Student: The target is a single-stranded DNA-binding protein from Flavobacteriales. The site spans several strands, with an adjoining helix and loops, and our binder is a nanobody, numbered sequentially along its chain.

Target sequence: MAGSINKVILVGNLGKDPELLNFENGGSILKFAIATSENYLDKEGFKKEKTEWHNIVFRSPKMIEIGQKYLKKGDKIYVEGKIRSSQWVDNNNQNRYSFEIAADSMTMLGSKHNNFQKNETQDVKDSAKDDLPF

Starting nanobody: QVQLQESGGGLVQAGGSLRLSCAASGRTISAYTMGWYRQAPGKERELVATIFTVGITNYADSVRGRFTIARDNAKNTVYLQMNSLNPEDTAVYYCNANRFSEDDPDFGSYWGQGTQVTVSS

This is the structural model for those sequences.
């Protein structure tokens, strides 16, 4: 019997266009970050906003194809998946940790992304450099 | 595949109410994010309300507090209750069932034909 649950559900906005990563052993992933924000009152009654960034990964070929074709910076998305941790050694020989959401399903919430029947010539290339937590 | 049929549109005076229905067939709506969109003449289609599979709802700012989305899985139907209508709500209203999943290629995005709502002043 399963004694644990690993489930993540998020609604948020993409911080930049997704990035396709190809590995030497032939696998691929599509990566992007989404932002979630909360408003709250501090002890003095002032409104504050807290933004959290979440690293999302698509690993299945179908999810990669749809995400690469339709997801763009600023888009609002609903995802379901599992939290995963990663550890690696960087170019300075230091251990790094990250957490990612391995998404197994999604819903696109923008009006432009729900138009799958029309041919759209879209250049998803974005030359801007990005400092997001990927 | 899922097929969607909207109903309940019509002509109503400002301040009035309408309830739209979206009946689904082919697959159960419990597995989809269900949404209502609207398109006024000369404008792009815009999101009005969403109900996610987990039951959480989301609304466009222009309708928050006036419109309520609800789903009835037993009837395979989603509703949009529209109160305090004003002329700016005039549009064709579309139902959408939306989900993309790594494990099931039959999911996707599906639209109804739409139902006209006209709000007179």
């Amino acid at each position: 019997m399963a004694g644990s649950i690993n489930k993540v559900i998020l609604v948020g906005n993409l911080g930049k266009d997704p990035e396709l990563l190809n590995f030497e052993n032939g696998g691929s992933i599509l990566k992007f970050a989404i932002a979630t924000s909360e408003n709250y009152l501090d002890k003095e009654g002032f409104k504050k906003e807290k933004t959290e960034w979440h690293n999302i990964v698509f690993r299945s070929p179908k999810m990669i194809e749809i995400g690469q074709k339709y997801l763009k910076k600023g888009d609002k998305i609903y995802v379901e998946g599992k939290i995963r941790s990663s550890q690696w050694v960087d170019n300075n020989n230091q251990n790094r940790y990250s957490f990612e959401i391995a998404a197994d399903s999604m819903t696109m919430l923008g009006s432009k992304h729900n138009n799958f029947q029309k041919n759209e010539t879209q250049d998803v290339k974005d030359s801007a450099k990005d400092d997001l937590p990927f | 595949q899922v097929q969607l049929q909207e109903s309940g549109g019509g002509l109503v005076q400002a301040g009035g109410s309408l309830r739209l229905s979206c009946a689904a067939s082919g697959r159960t709506i419990s597995a989809y994010t269900m949404g209502w969109y609207r398109q006024a003449p000369g404008k792009e289609r815009e999101l009005v309300a969403t109900i996610f599979t987990v039951g959480i709802t989301n609304y466009a700012d222009s309708v928050r507090g006036r419109f309520t989305i609800a789903r009835d899985n037993a009837k395979n139907t989603v509703y949009l209750q529209m109160n305090s209508l004003n002329p700016e709500d005039t549009a064709v209203y579309y139902c959408n069932a939306n989900r993309f999943s790594e494990d099931d290629p039959d999911f996707g995005s599906y639209w109804g034909q739409g139902t006209q709502v006209t709000v007179s002043s």

Tutor: All the structures and binding outcomes we discuss are computed, not measured. Each mutant is built from and compared with the best design so far, the reference.

Student: The binder's Phe100, in CDR3, rests against target Ile66, Met106, Met108 and Phe116, and shares a backbone hydrogen bond with Met106. Is F100D better, worse or equivalent?

Tutor: A far worse binder, as predicted. No reliable pose emerges, probably because a charged carboxylate is costly to bury among nonpolar side chains.

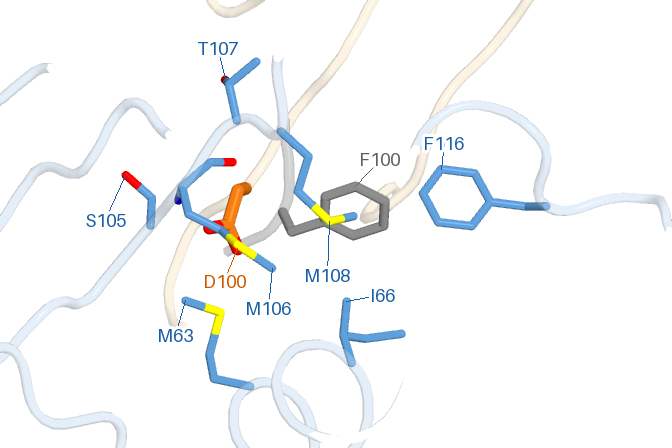
F100D is overlaid on the earlier pose, with the old side chain gray, the new one orange, and target residues including Ile66, Met106, Met108 and Phe116 blue. These views use one predicted model apiece and draw its polar contacts as dashes; the text counts only contacts that most of the models share.

Student: Asn58 in CDR2 just grazes target Lys76. Does N58D gain affinity?

Tutor: No, predicted affinity is about unchanged, so the reference stays. Asp58 forms a salt bridge with Lys76, but the cost of shedding water may cancel the benefit.

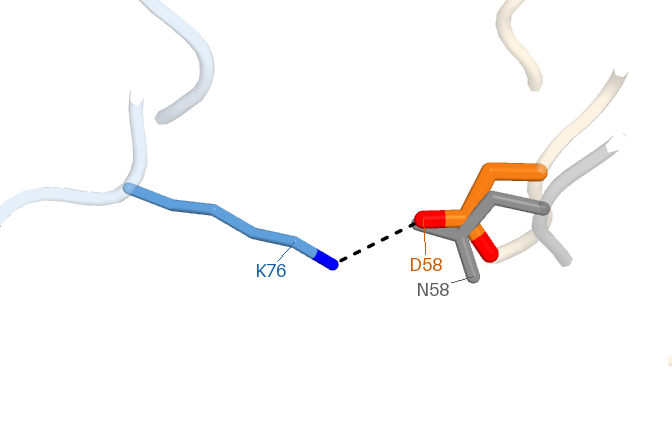
N58D is shown beside target Lys76.

Student: Ser101 in CDR3 brushes target Lys62, Met63, Asp104 and Ser105. Does S101V help or harm binding?

Tutor: It is predicted to help, and becomes the reference. Val101 packs against Ser105, and the pose shifts, trading several contacts and adding a hydrogen bond from binder Asn58 to target Lys76. Valine's compact branch may steady this stretch of loop.

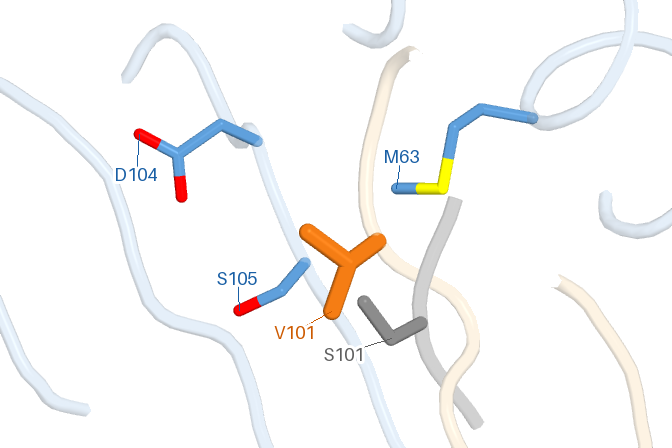
S101V is shown with target Met63, Asp104 and Ser105.

Student: Phe107 in CDR3 lies against the target's helical Lys62, Met63 and Ile66. With F107Q, would the complex be more or less stable?

Tutor: Far less stable, by prediction, with no dependable pose. The helix seems to need a broad nonpolar face, which glutamine lacks.

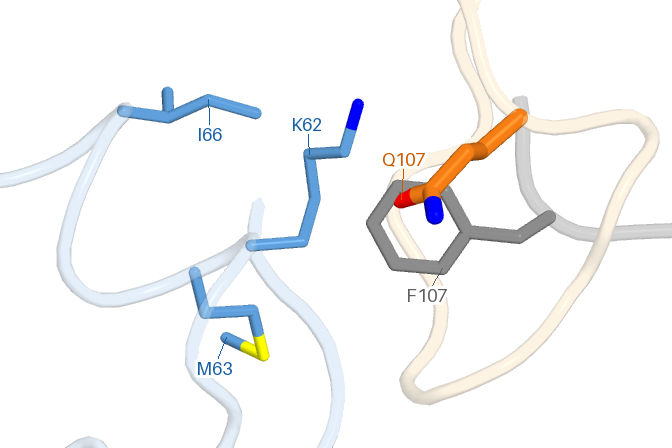
F107Q is shown with target Lys62, Met63 and Ile66.

Student: Thr33 in CDR1 packs against target Thr107 and hydrogen-bonds to it. How does T33S rate?

Tutor: A better predicted binder, and the new reference. Ser33 keeps both interactions. The pose shifts, with binder Phe100 gaining contact with target Ile66 and binder Val54 easing off target Ile9. Losing a methyl group may let the interface settle.

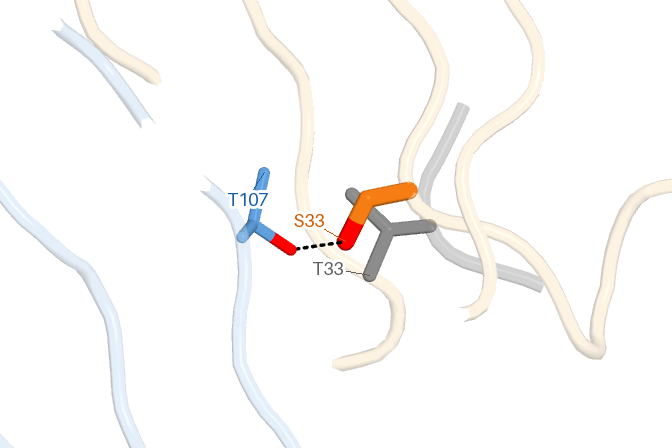
T33S is shown beside target Thr107.

Student: Asn98 in CDR3 also hydrogen-bonds to target Thr107. Is N98W a gain-of-affinity substitution?

Tutor: No, predicted affinity falls sharply. No convincing pose is found, which suggests the indole is too bulky here.

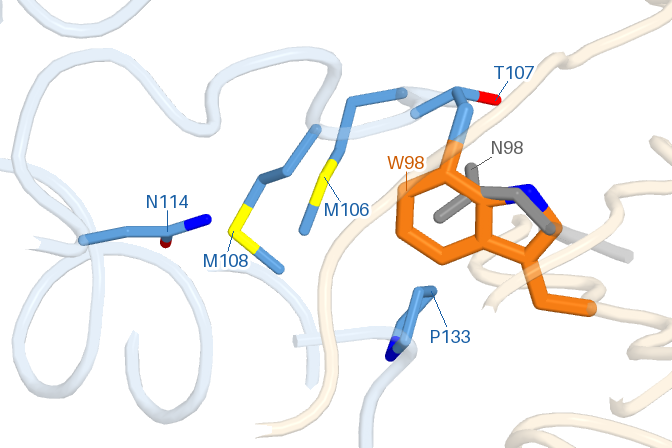
N98W is shown with target Met106, Thr107 and Met108.

Student: Binder Phe100 now contacts target Ile66, Met106 and Met108. Does F100L help or harm?

Tutor: Neither, really, in the prediction, so Phe100 stays. Leu100 retains the packing and backbone hydrogen bond with Met106, though not the other contacts. Given the aspartate result, nonpolar character seems to matter more than the ring.

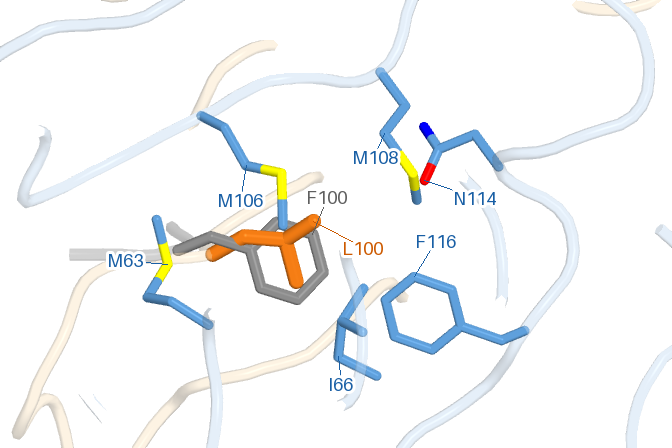
F100L is shown with target Ile66, Met106, Met108 and Phe116.

Student: Asp106 in CDR3 has no lasting contact with the target. Would D106F make the complex more or less stable?

Tutor: Less stable, as modelled. Phe106 finds no steady partner either, and the pose shifts. The contacts don't explain the loss, though the loop's shape may change.

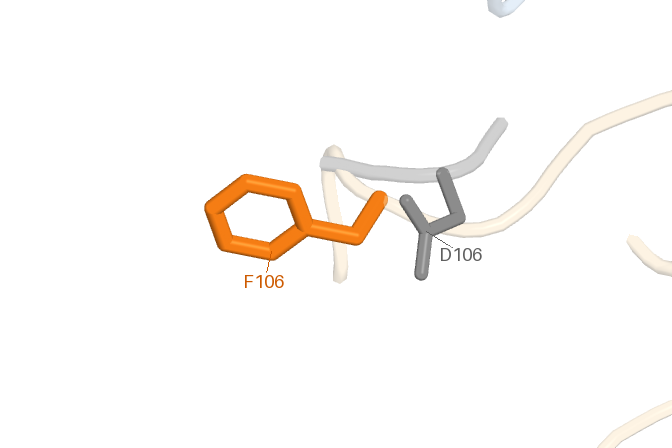
D106F is shown with the old binder overlaid on the new pose and no target residue close enough to draw.

Student: Binder Val101 sits against target Ser105. Is V101N better, worse or equivalent?

Tutor: Worse, by prediction. Asn101 still touches Ser105, and the shifted pose even adds a salt bridge from binder Glu44 to target Lys112. Asparagine may support the local backbone shape less well, outweighing the added contacts.

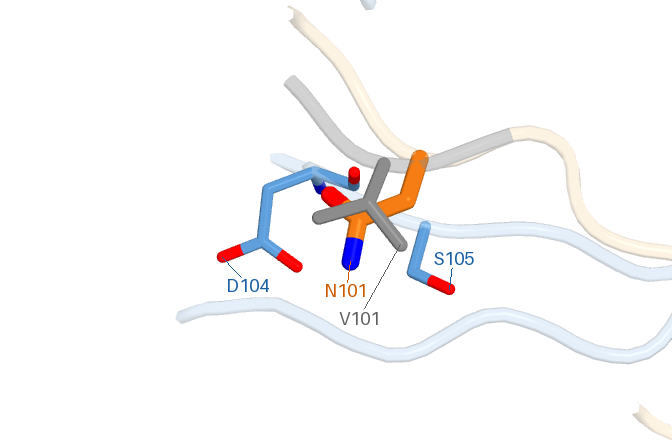
V101N is shown with target Asp104 and Ser105.

Student: Val54 in CDR2 only skims target Ile9, Tyr78 and Glu80. Does V54F raise affinity?

Tutor: No, it reduces predicted affinity. Phe54 presses against target Lys7, Ile9 and Glu80. Covering two charged residues with a nonpolar ring may cost more than the packing returns.

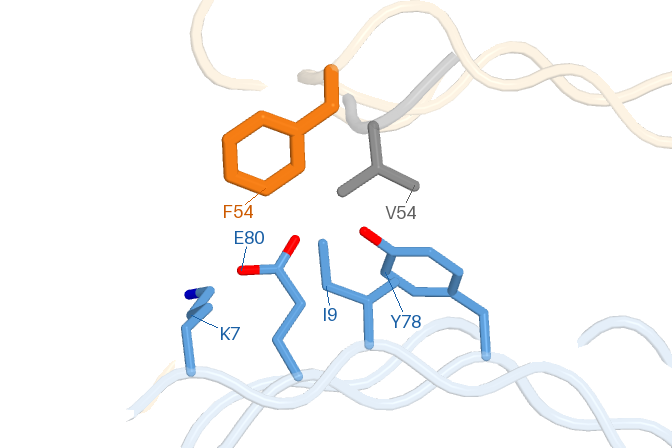
V54F is shown with target Lys7, Ile9, Tyr78 and Glu80.

Student: Back to binder Val101 and its contact with target Ser105: does V101I help or harm?

Tutor: It harms predicted binding. Ile101 makes the same contact, so the cause is unclear. With serine and asparagine also behind valine, I infer a preference for a small, branched side chain.

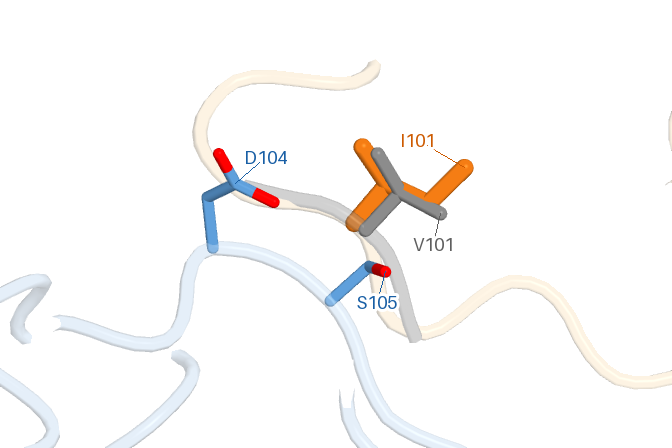
V101I is shown with target Asp104 and Ser105.

Student: Binder Phe107 still covers target Lys62, Met63 and Ile66. What would F107H do to the complex's stability?

Tutor: It is expected to fall. His107 only grazes Lys62 and Ile66, and the shifted pose separates binder Leu47 from target Leu109. A smaller, more polar ring probably replaces phenylalanine only partly, though it fares less badly than glutamine.

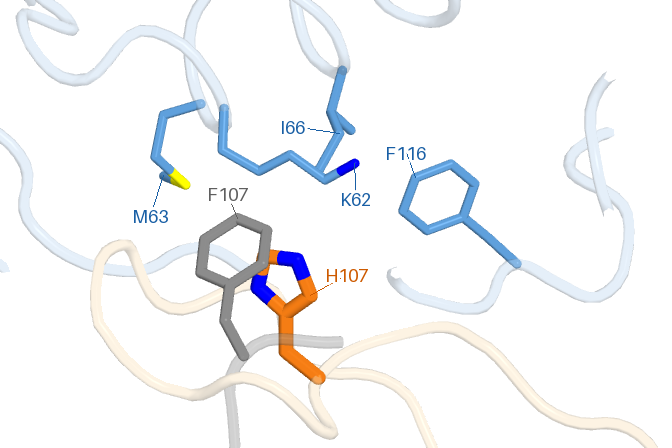
F107H is shown with target Lys62, Met63, Ile66 and Phe116.

Student: Take binder Asn98 again, with its hydrogen bond to target Thr107. How does N98Y rate?

Tutor: A worse predicted binder. Tyr98 contacts target Met106, Thr107, Met108 and Phe116, and hydrogen-bonds to the Met108 backbone. But the pose shifts: binder Phe100 loses target Met108, and binder Phe107 loses target Met63 and Ile66. The ring seems to fit at its neighbours' expense.

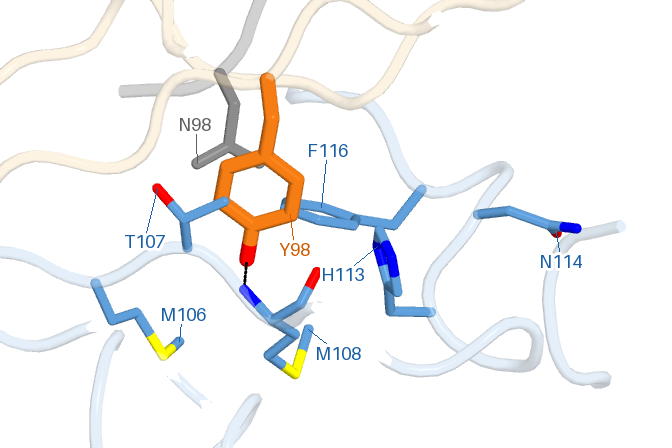
N98Y is shown with target Met106, Thr107, Met108 and Phe116.

Student: Besides that Asn98 bond, CDR3 has Glu102 touching target Ser60 and Asp104, with a backbone hydrogen bond to the latter. Does N98Q+E102A gain affinity?

Tutor: Yes, predicted affinity improves greatly, and this becomes the reference. Gln98 packs against target Thr107 and hydrogen-bonds to the Met108 backbone, while Ala102 keeps the backbone bond and packing with Asp104. Binder Tyr37 also gains target His113, and binder Phe52 gains target Val11. Glutamine may add reach without a ring's bulk, and alanine may relieve repulsion from Asp104, but neither substitution is isolated, so the credit goes to the pair.

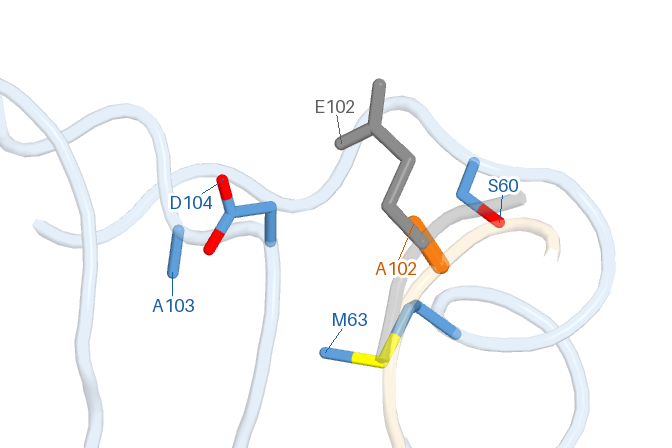
E102A is shown with target Ser60, Met63, Ala103 and Asp104.

Student: Phe52 in CDR2 nestles against target Val11, Tyr78, Thr107 and Leu109. Does F52N help or harm?

Tutor: It harms predicted binding severely. Asn52 hydrogen-bonds to Thr107 but loses the other three partners, and the pose shifts, breaking binder Asn58's bond to target Lys76. A small amide probably cannot cover this largely nonpolar patch.

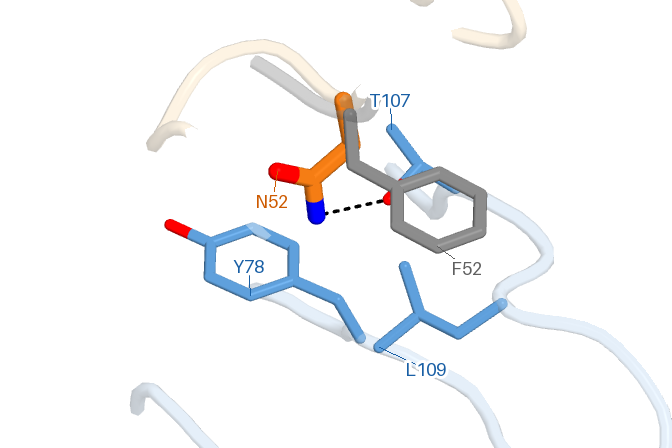
F52N is shown with target Tyr78, Thr107 and Leu109, with the old binder overlaid on the new pose.

Student: Ser109 in CDR3 lightly touches target His113, Phe116 and Gln117. Would S109E make the complex more or less stable?

Tutor: About equally stable, as computed, so the reference stays. The pose shifts and Glu109 hydrogen-bonds to His113, perhaps gaining little over bonding to water.

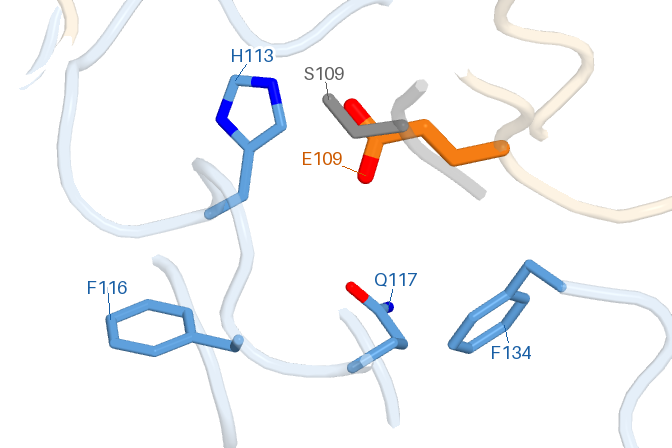
S109E is shown with target His113, Phe116, Gln117 and Phe134.

Student: Which design is best overall?

Tutor: The one carrying T33S+N98Q+S101V+E102A. It is predicted to bind far better than the start, with a confidently modelled interface.

Final nanobody: QVQLQESGGGLVQAGGSLRLSCAASGRTISAYSMGWYRQAPGKERELVATIFTVGITNYADSVRGRFTIARDNAKNTVYLQMNSLNPEDTAVYYCNAQRFVADDPDFGSYWGQGTQVTVSS

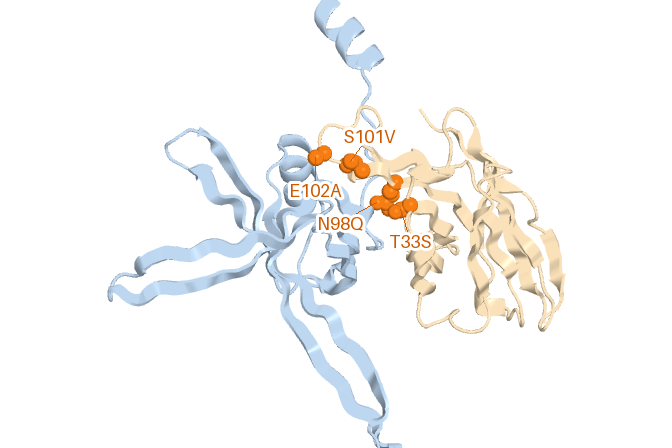
The final complex shows the target in pale blue and the binder in pale orange, with the side chains of T33S+N98Q+S101V+E102A as orange spheres.

Student: So what does this target want from a binder?

Tutor: The predictions favor three nonpolar anchors on the binder: Phe52 over target Val11, Tyr78 and Leu109; phenylalanine or leucine at 100 against target Met106; and Phe107 on the target helix. Backbone hydrogen bonds from binder positions 100 and 102 align CDR3 with target Met106 and Asp104. Around these, the binder does best with a small hydroxyl-bearing Ser33, a compact Val101, and Gln98 together with Ala102.

They disfavor polar replacements for the anchors, aromatic rings at binder positions 54, 98 and 106, and asparagine or isoleucine at 101. Extra polar contacts from binder positions 58 and 109 bring no clear predicted gain.